The starting design is an antibody Fv directed at a cupin domain-containing protein from Microbispora rosea, and it sits mainly against the target's β-strands, using loops from both of its chains.

Target sequence: MALDVAACADIIHAVGVWQHGPGVSTDTEADEVFVVLRGSATIEVENGPVLDVGPGDVVLMPGGARTVWTVHETLRKVYAVRP

Starting design: VH: DVQLQESGPSLVKPSQTLSLTCSVTGDPRSVRILSWIRKFPGNRLEYMGFVASGGTAYYNPSLKSRISITRDTSKNQYYLDLNSVTTEDTATYYCANGVGRYWGQGTLVTVSA VL: DIVLTQSPATLSVTPGNSVSLSCRASQSINIALHWYQQKSHESPRLLIKYASTRFSGIPSRFSGSGSGTDFTLSINSVETEDFGMYFCQQFADSIKTFGGGTKLEIK

Backbone model:
Amino acid sequence: MALDVAACADIIHAVGVWQHGPGVSTDTEADEVFVVLRGSATIEVENGPVLDVGPGDVVLMPGGARTVWTVHETLRKVYAVRP
Amino acid sequence: DVQLQESGPSLVKPSQTLSLTCSVTGDPRSVRILSWIRKFPGNRLEYMGFVASGGTAYYNPSLKSRISITRDTSKNQYYLDLNSVTTEDTATYYCANGVGRYWGQGTLVTVSA
Amino acid sequence: DIVLTQSPATLSVTPGNSVSLSCRASQSINIALHWYQQKSHESPRLLIKYASTRFSGIPSRFSGSGSGTDFTLSINSVETEDFGMYFCQQFADSIKTFGGGTKLEIK
Repeated sequence: MALDVAACADIIHAVGVWQHGPGVSTDTEADEVFVVLRGSATIEVENGPVLDVGPGDVVLMPGGARTVWTVHETLRKVYAVRP
Repeated sequence: DVQLQESGPSLVKPSQTLSLTCSVTGDPRSVRILSWIRKFPGNRLEYMGFVASGGTAYYNPSLKSRISITRDTSKNQYYLDLNSVTTEDTATYYCANGVGRYWGQGTLVTVSA
Repeated sequence: DIVLTQSPATLSVTPGNSVSLSCRASQSINIALHWYQQKSHESPRLLIKYASTRFSGIPSRFSGSGSGTDFTLSINSVETEDFGMYFCQQFADSIKTFGGGTKLEIK
């Protein structure tokens, strides 16, 4: 069974690559899944967990979550956002 | 709950290598970035360096030629080696997670002839 | 590297009075600053994260403010258990640094 472009659009709004150098970034997250390709960070989710992430990690982020990212080592991730 | 504990010798002779271990109890995924910090007599803190989630280490430039931070993920242990110590390296040594939420109790290392 | 300058070096206060401690960064670090307390013979204790967010369990008399280069830790109505060292720490770079500390002591 082949998945067509229209069926993917119902599940995935956007895909992309994100990169951030060392430092602090605050965000309100989209409803997304991402895979860390390179780097390391600590993600603090408001009223939620504190996660150390690195290469190969898969993270599910609920839409609207407020986060603080401490990027320790330039991090690159591939992400997919739900509509 | 995550706990960190430093271990190693309390006395090291000048010119030798100071070797310490930080043992992490708890979920390995909750501590994957580990820092070493030391407090000198006189209450000054120095950030020594960290090992990142992927295993790469970053060091304070003042220590770069003498310091090594490594880990053994199978044992949930992190290691500090500081080469060619002098009496100026006498300090209380701490390990802490990357954002400084969890700290070990500290271990005093005296460098003395 | 990023230098943090804390002032004053020593602050003498009578319990019940309020104080402010300063930390200044040599370049903008946004909100990448933590405040720690360290009492004698204890490990550092995280008080304020990300410049202004009180860490869990920290009394409300502690508050932090500032962003960029100028940061302040405020302690309203200092209590006897508050005496000790206070450090700011930046993490805006891979090479992290601490300030020189402020000693809070009884007047």

Residues are numbered sequentially along each chain, not by an antibody convention. All structures here are models, and every effect on binding comes from calculation rather than experiment.

Heavy-chain R32 and I33 in CDR-H1 hydrogen-bond through their backbone to target D52, and R32 forms a salt bridge with target D57. Heavy-chain F50, Y58 and V99 meet target H72, E73 and T42, respectively. Light-chain I31, A32, Y50 and F91 gather around target V24, while light-chain K49, a framework residue, pairs with target E44. Each trial is compared with the baseline, the best design up to that point.

The first trial is light-chain A92Y in CDR-L3, where alanine only grazes target P22 and G23. Predicted affinity decreases. The tyrosine's backbone hydrogen-bonds to that of target G23, and heavy-chain S53 gains bonds to target S40. However, light-chain S94 loses its bond to target H72, and heavy-chain R32 no longer packs against target D52. The large ring may be accommodated only by shifting the interface, and the starting design remains the baseline.

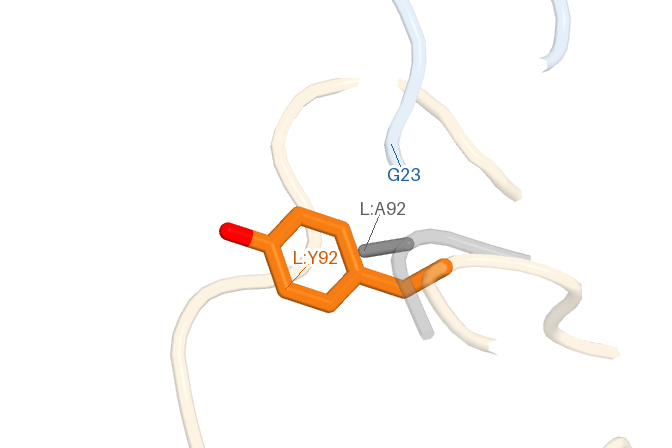
Light-chain A92Y beside target G23, with the old side chain gray, the new one orange and target residues blue, as in all the close-ups. Throughout, dashed lines are the polar contacts of just the one model drawn; the description keeps to bonds found in a majority of the models.

Trial 2 combines heavy-chain I33V/S53A with light-chain S94V. I33 rests against target S40, D52 and H72, while S53 in CDR-H2 and S94 in CDR-L3 hydrogen-bond to the backbone of target V53 and H72, respectively. The combination is predicted to stabilize the complex and becomes the baseline. V33 keeps the contacts with target D52 and H72 but gives up S40, which now bonds to the backbone of heavy-chain A53. Light-chain V94 lies against target P22. Smaller heavy-chain side chains may allow a closer approach, and valine suits a nonpolar proline ring, but no single replacement can be credited.

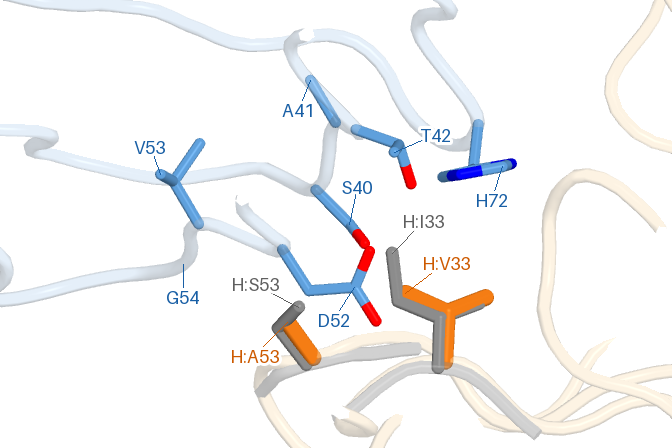
Heavy-chain I33V/S53A with target S40, D52, V53, H72 and neighboring residues.

Trial 3 makes heavy-chain R32G/V33H and light-chain K49R. R32 and V33 hold target D52, with V33 also touching target H72, and R32 and K49 supply the salt bridges to target D57 and E44. This variant is a far poorer predicted binder and is dropped. It cannot be placed reliably on the target, so its contacts are unknown. Glycine necessarily removes the charge pairing with D57, and histidine may crowd the space valine fills, but the individual effects cannot be separated.

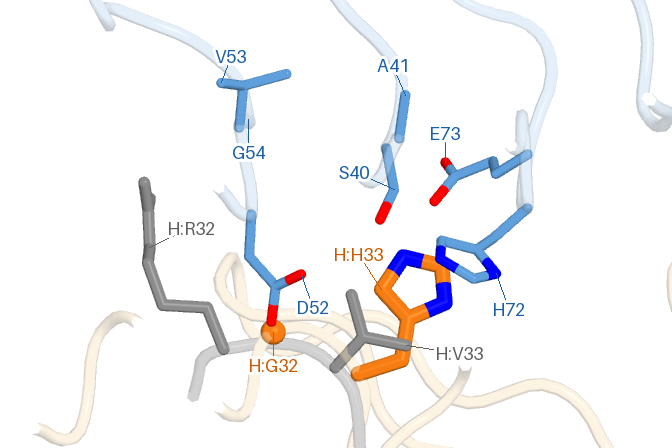
Heavy-chain R32G/V33H laid onto the baseline's pose, near target S40, D52, H72 and neighboring residues.

Trial 4 returns to light-chain A92Y, now with V94 nearby and the alanine still at the fringe of target P22 and G23. Predicted affinity decreases sharply, and alanine stays. Tyrosine makes only the same marginal contact, so the contacts do not explain the size of the loss.

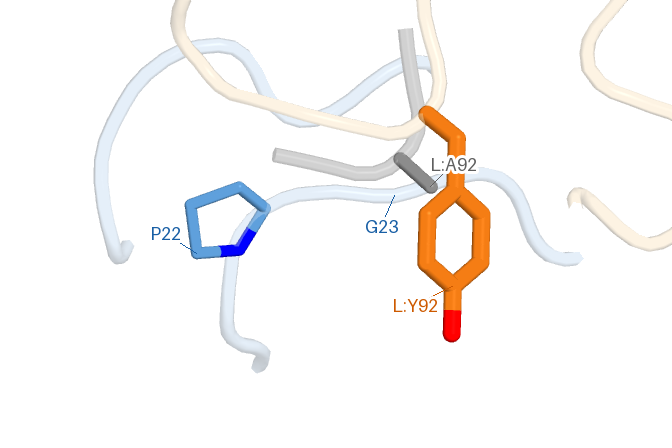
Light-chain A92Y near target P22 and G23.

In trial 5, light-chain A92S adds a hydroxyl to the same small residue beside target P22 and G23. The replacement is predicted to be neutral and is not carried forward. Serine also just brushes these residues. Set against tyrosine, this suggests that size matters more here than polarity.

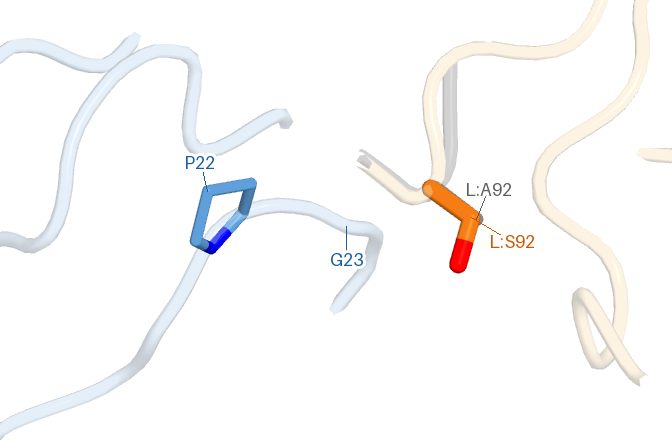
Light-chain A92S near target P22 and G23.

Trial 6 is heavy-chain R101Y in CDR-H3, where arginine makes only glancing contact with target V50. The replacement is expected to enhance affinity and joins the baseline. Tyrosine packs against target E44 and V50 and hydrogen-bonds to E44. Light-chain Y50 gives up its own bond to E44 and in this baseline bonds to target T70, while heavy-chain R32 loses its bond to the backbone of target D52. Tyrosine probably suits this mixed patch because its ring covers nonpolar surface while its hydroxyl can satisfy a carboxylate.

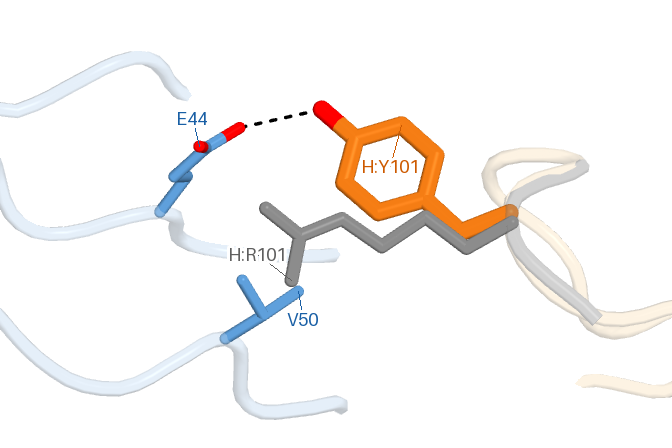
Heavy-chain R101Y with target E44 and V50.

Trial 7 joins heavy-chain G98Q/V99L with light-chain Y50H. In CDR-H3, G98 hardly reaches target H72 and V99 rests on target T42. In CDR-L2, Y50 covers target V24 and V68 and bonds to T70. The set is predicted to destabilize the complex strongly, and none of it is kept. Q98 now presses on target H72, and L99 spreads over target T42, E44 and T70. H50 bonds to target E44 and retains V68 but loses V24 and T70. Heavy-chain R32 regains its bond to the target D52 backbone, while heavy-chain Y101 leaves target V50. Crowding in CDR-H3 and thinner cover of V24 could both contribute.

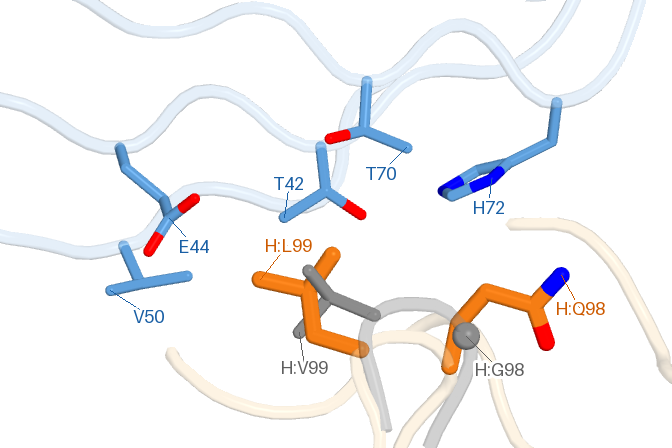
Heavy-chain G98Q/V99L with target T42, E44, V50, T70 and H72.

Trial 8 places light-chain A92Y on the baseline containing heavy-chain Y101, where alanine still skims target P22 and G23. It is predicted to be deleterious and is set aside. Again the ring finds no substantial contact. Losses in three backgrounds suggest that this part of CDR-L3 accommodates bulk poorly, though the contacts do not show how.

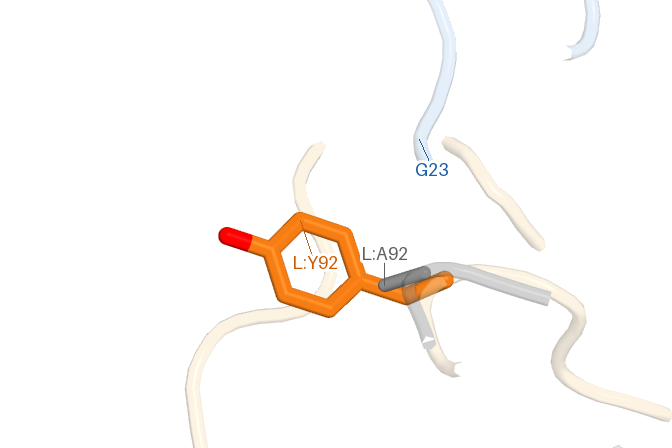
Light-chain A92Y beside target G23.

Trial 9 moves one position along CDR-L3 with light-chain D93G, removing an aspartate that scarcely touches target P22. Predicted affinity is essentially unchanged, and the baseline keeps D93. Glycine is equally peripheral, although light-chain A92 gains a backbone hydrogen bond to target G23. That bond may be offset by the cost of ordering a more flexible loop.

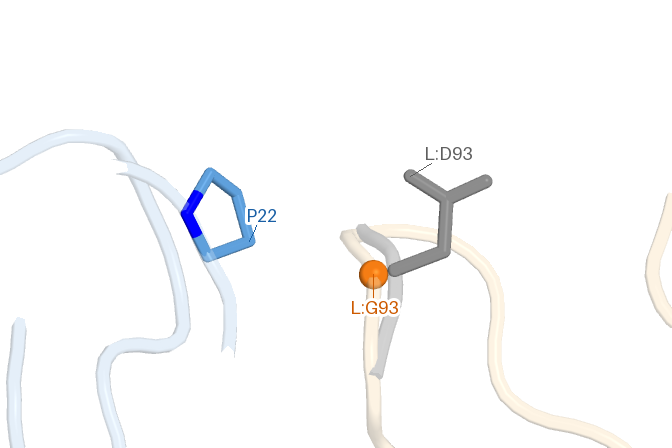
Light-chain D93G near target P22.

Trial 10 is heavy-chain V31R in CDR-H1, where valine makes slight contact with target D52. The variant is a comparable predicted binder and is not adopted. Arginine bonds to D52 through its backbone, without forming a salt bridge. Heavy-chain R29 gains packing against target L51, and heavy-chain S30 and R32 bond to the backbone of target V50 and D52, respectively. Heavy-chain Y101, however, loses its packing on target V50, so the gains and the loss may cancel.

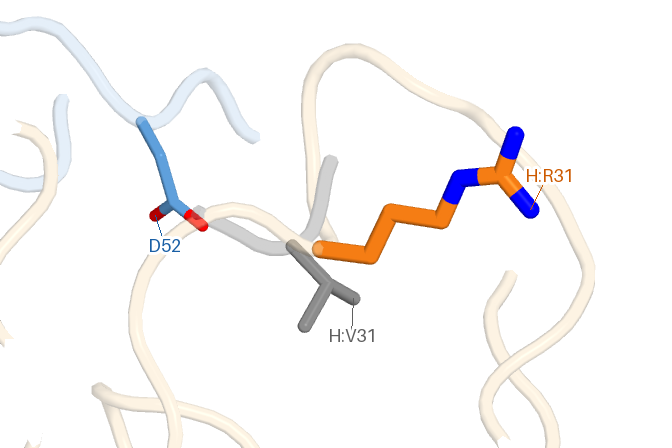
Heavy-chain V31R with target D52.

Trial 11, heavy-chain Y101K, exchanges the tyrosine that bonds to target E44 and lies against E44 and V50 for a positive side chain. This is expected to reduce affinity, so tyrosine remains. Lysine makes no persistent contact with the target, and light-chain Y50 resumes its bond to E44. Like the original arginine, lysine fails to pair with the nearby glutamate, which suggests that this position rewards a well-placed ring more than a complementary charge.

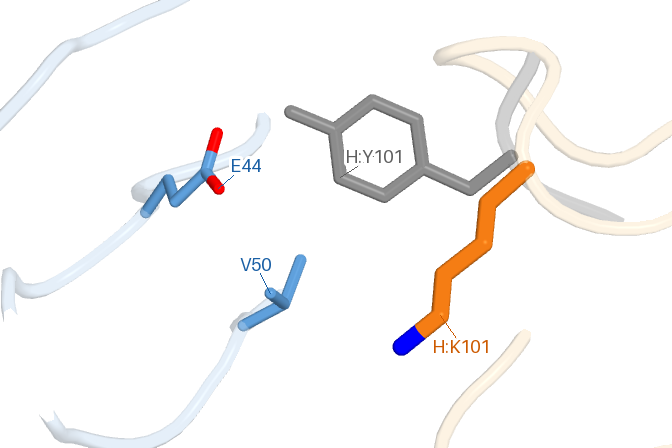
Heavy-chain Y101K near target E44 and V50.

In trial 12, light-chain Y50W enlarges the aromatic residue that covers target V24 and V68 and bonds to target T70. The result is a poorer predicted binder, and the baseline stands. Tryptophan keeps both valine contacts and adds packing against target E44, and heavy-chain R32 recovers its bond to the target D52 backbone. The bond to T70 is gone, though. Tyrosine's hydroxyl and narrower shape probably fit better than extra aromatic area.

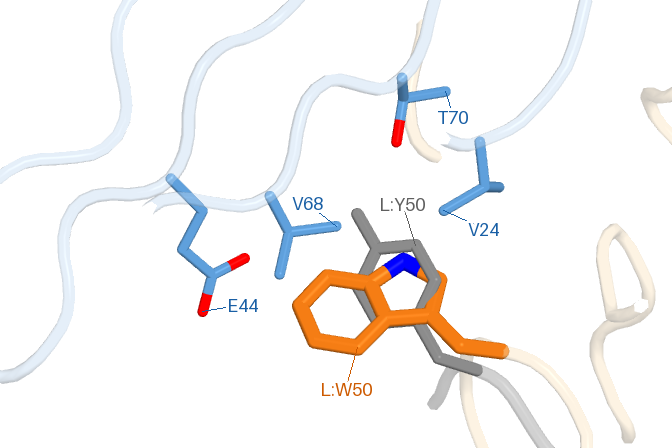
Light-chain Y50W with target V24, E44, V68 and T70.

Trial 13 makes heavy-chain G98D, adding a side chain where glycine only just reaches target H72. Predicted affinity decreases substantially, and glycine is retained. The loss comes even though aspartate packs against H72 and hydrogen-bonds to it, and heavy-chain R32 again bonds to the target D52 backbone. Burying a charge may be costly. The position may also lack room or need glycine's backbone freedom, either of which would fit the trial containing G98Q too.

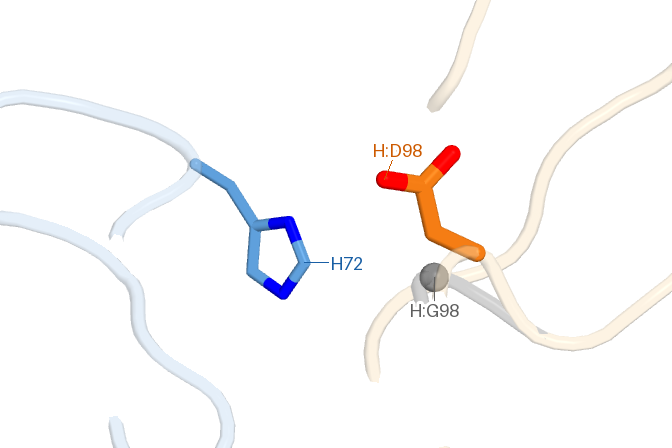
Heavy-chain G98D with target H72.

Trial 14 combines heavy-chain F50Y with light-chain K49L/Y50N. Heavy-chain F50 rests against target H72, light-chain K49 pairs with target E44, and light-chain Y50 engages target V24, V68 and T70. Together the replacements are predicted to be strongly deleterious, and they are discarded. The new heavy-chain tyrosine keeps its packing and adds a bond to the H72 backbone. On the light chain, L49 has no lasting target contact and N50 hardly meets the two valines. Losing the salt bridge and the aromatic cover is the likely cause, and the effect of heavy-chain F50Y alone is unknown.

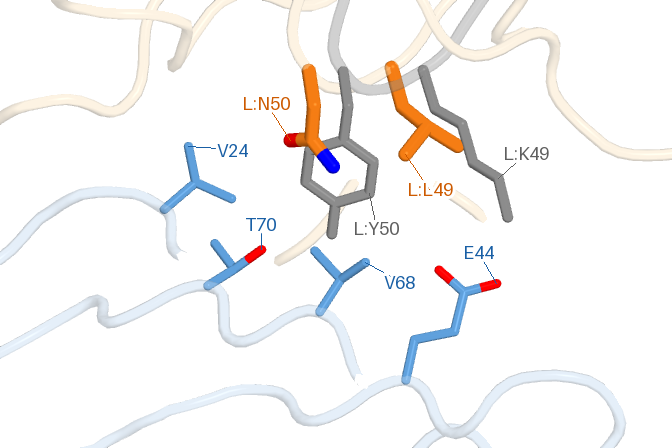
Light-chain K49L/Y50N near target V24, E44, V68 and T70.

Trial 15 is light-chain V94L, lengthening the side chain that lies against target P22. The change is predicted to be neutral, and valine stays. Leucine makes the same contact, suggesting that either aliphatic residue covers the proline adequately.

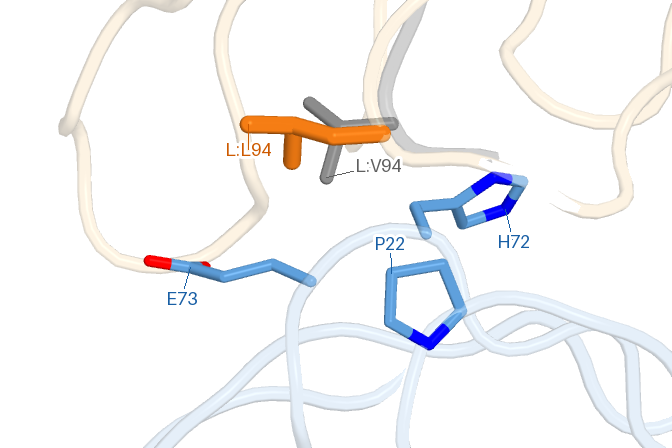
Light-chain V94L with target P22, H72 and E73.

The best design overall is the baseline established in trial 6, carrying heavy-chain I33V/S53A/R101Y and light-chain S94V. It is a far better predicted binder than the starting design, and its interface is modelled with confidence.

Final design: VH: DVQLQESGPSLVKPSQTLSLTCSVTGDPRSVRVLSWIRKFPGNRLEYMGFVAAGGTAYYNPSLKSRISITRDTSKNQYYLDLNSVTTEDTATYYCANGVGYYWGQGTLVTVSA VL: DIVLTQSPATLSVTPGNSVSLSCRASQSINIALHWYQQKSHESPRLLIKYASTRFSGIPSRFSGSGSGTDFTLSINSVETEDFGMYFCQQFADVIKTFGGGTKLEIK

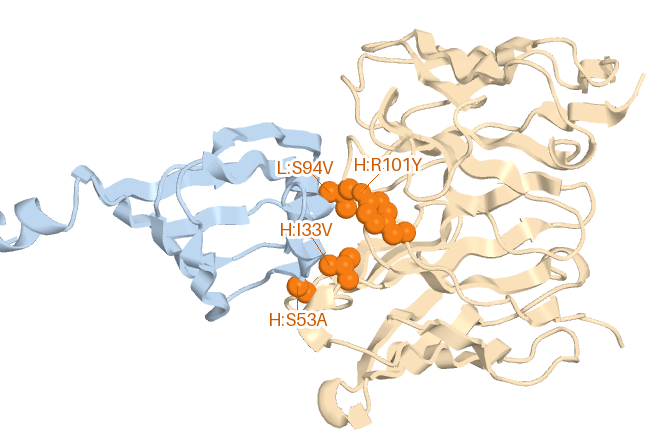
The whole final complex, with the target pale blue, the binder pale orange and the side chains that differ from the start shown as orange spheres.

Against this target, the predictions favor tyrosine at heavy-chain 101, engaging target E44 and V50, and at light-chain 50, covering target V24 and V68 and bonding to T70. The best design also holds target D52 with the CDR-H1 backbone and pairs target D57 and E44 with heavy-chain R32 and light-chain K49, although these charged residues are only ever replaced in combinations. Heavy-chain F50, Y58 and V99 and light-chain I31 and F91 keep their starting contacts with target H72, E73, T42, V24 and T70. Compact residues at heavy-chain 33 and 53 and an aliphatic one at light-chain 94, against target P22, are favored as a group.

The predictions also favor leaving glycine at heavy-chain 98 and a small residue at light-chain 92. They argue against a positive side chain at heavy-chain 101, tryptophan at light-chain 50, and combinations that strip away a salt bridge or the cover over target V24. Additional contacts are no reliable guide, since several variants gain hydrogen bonds while predicted affinity holds level or falls.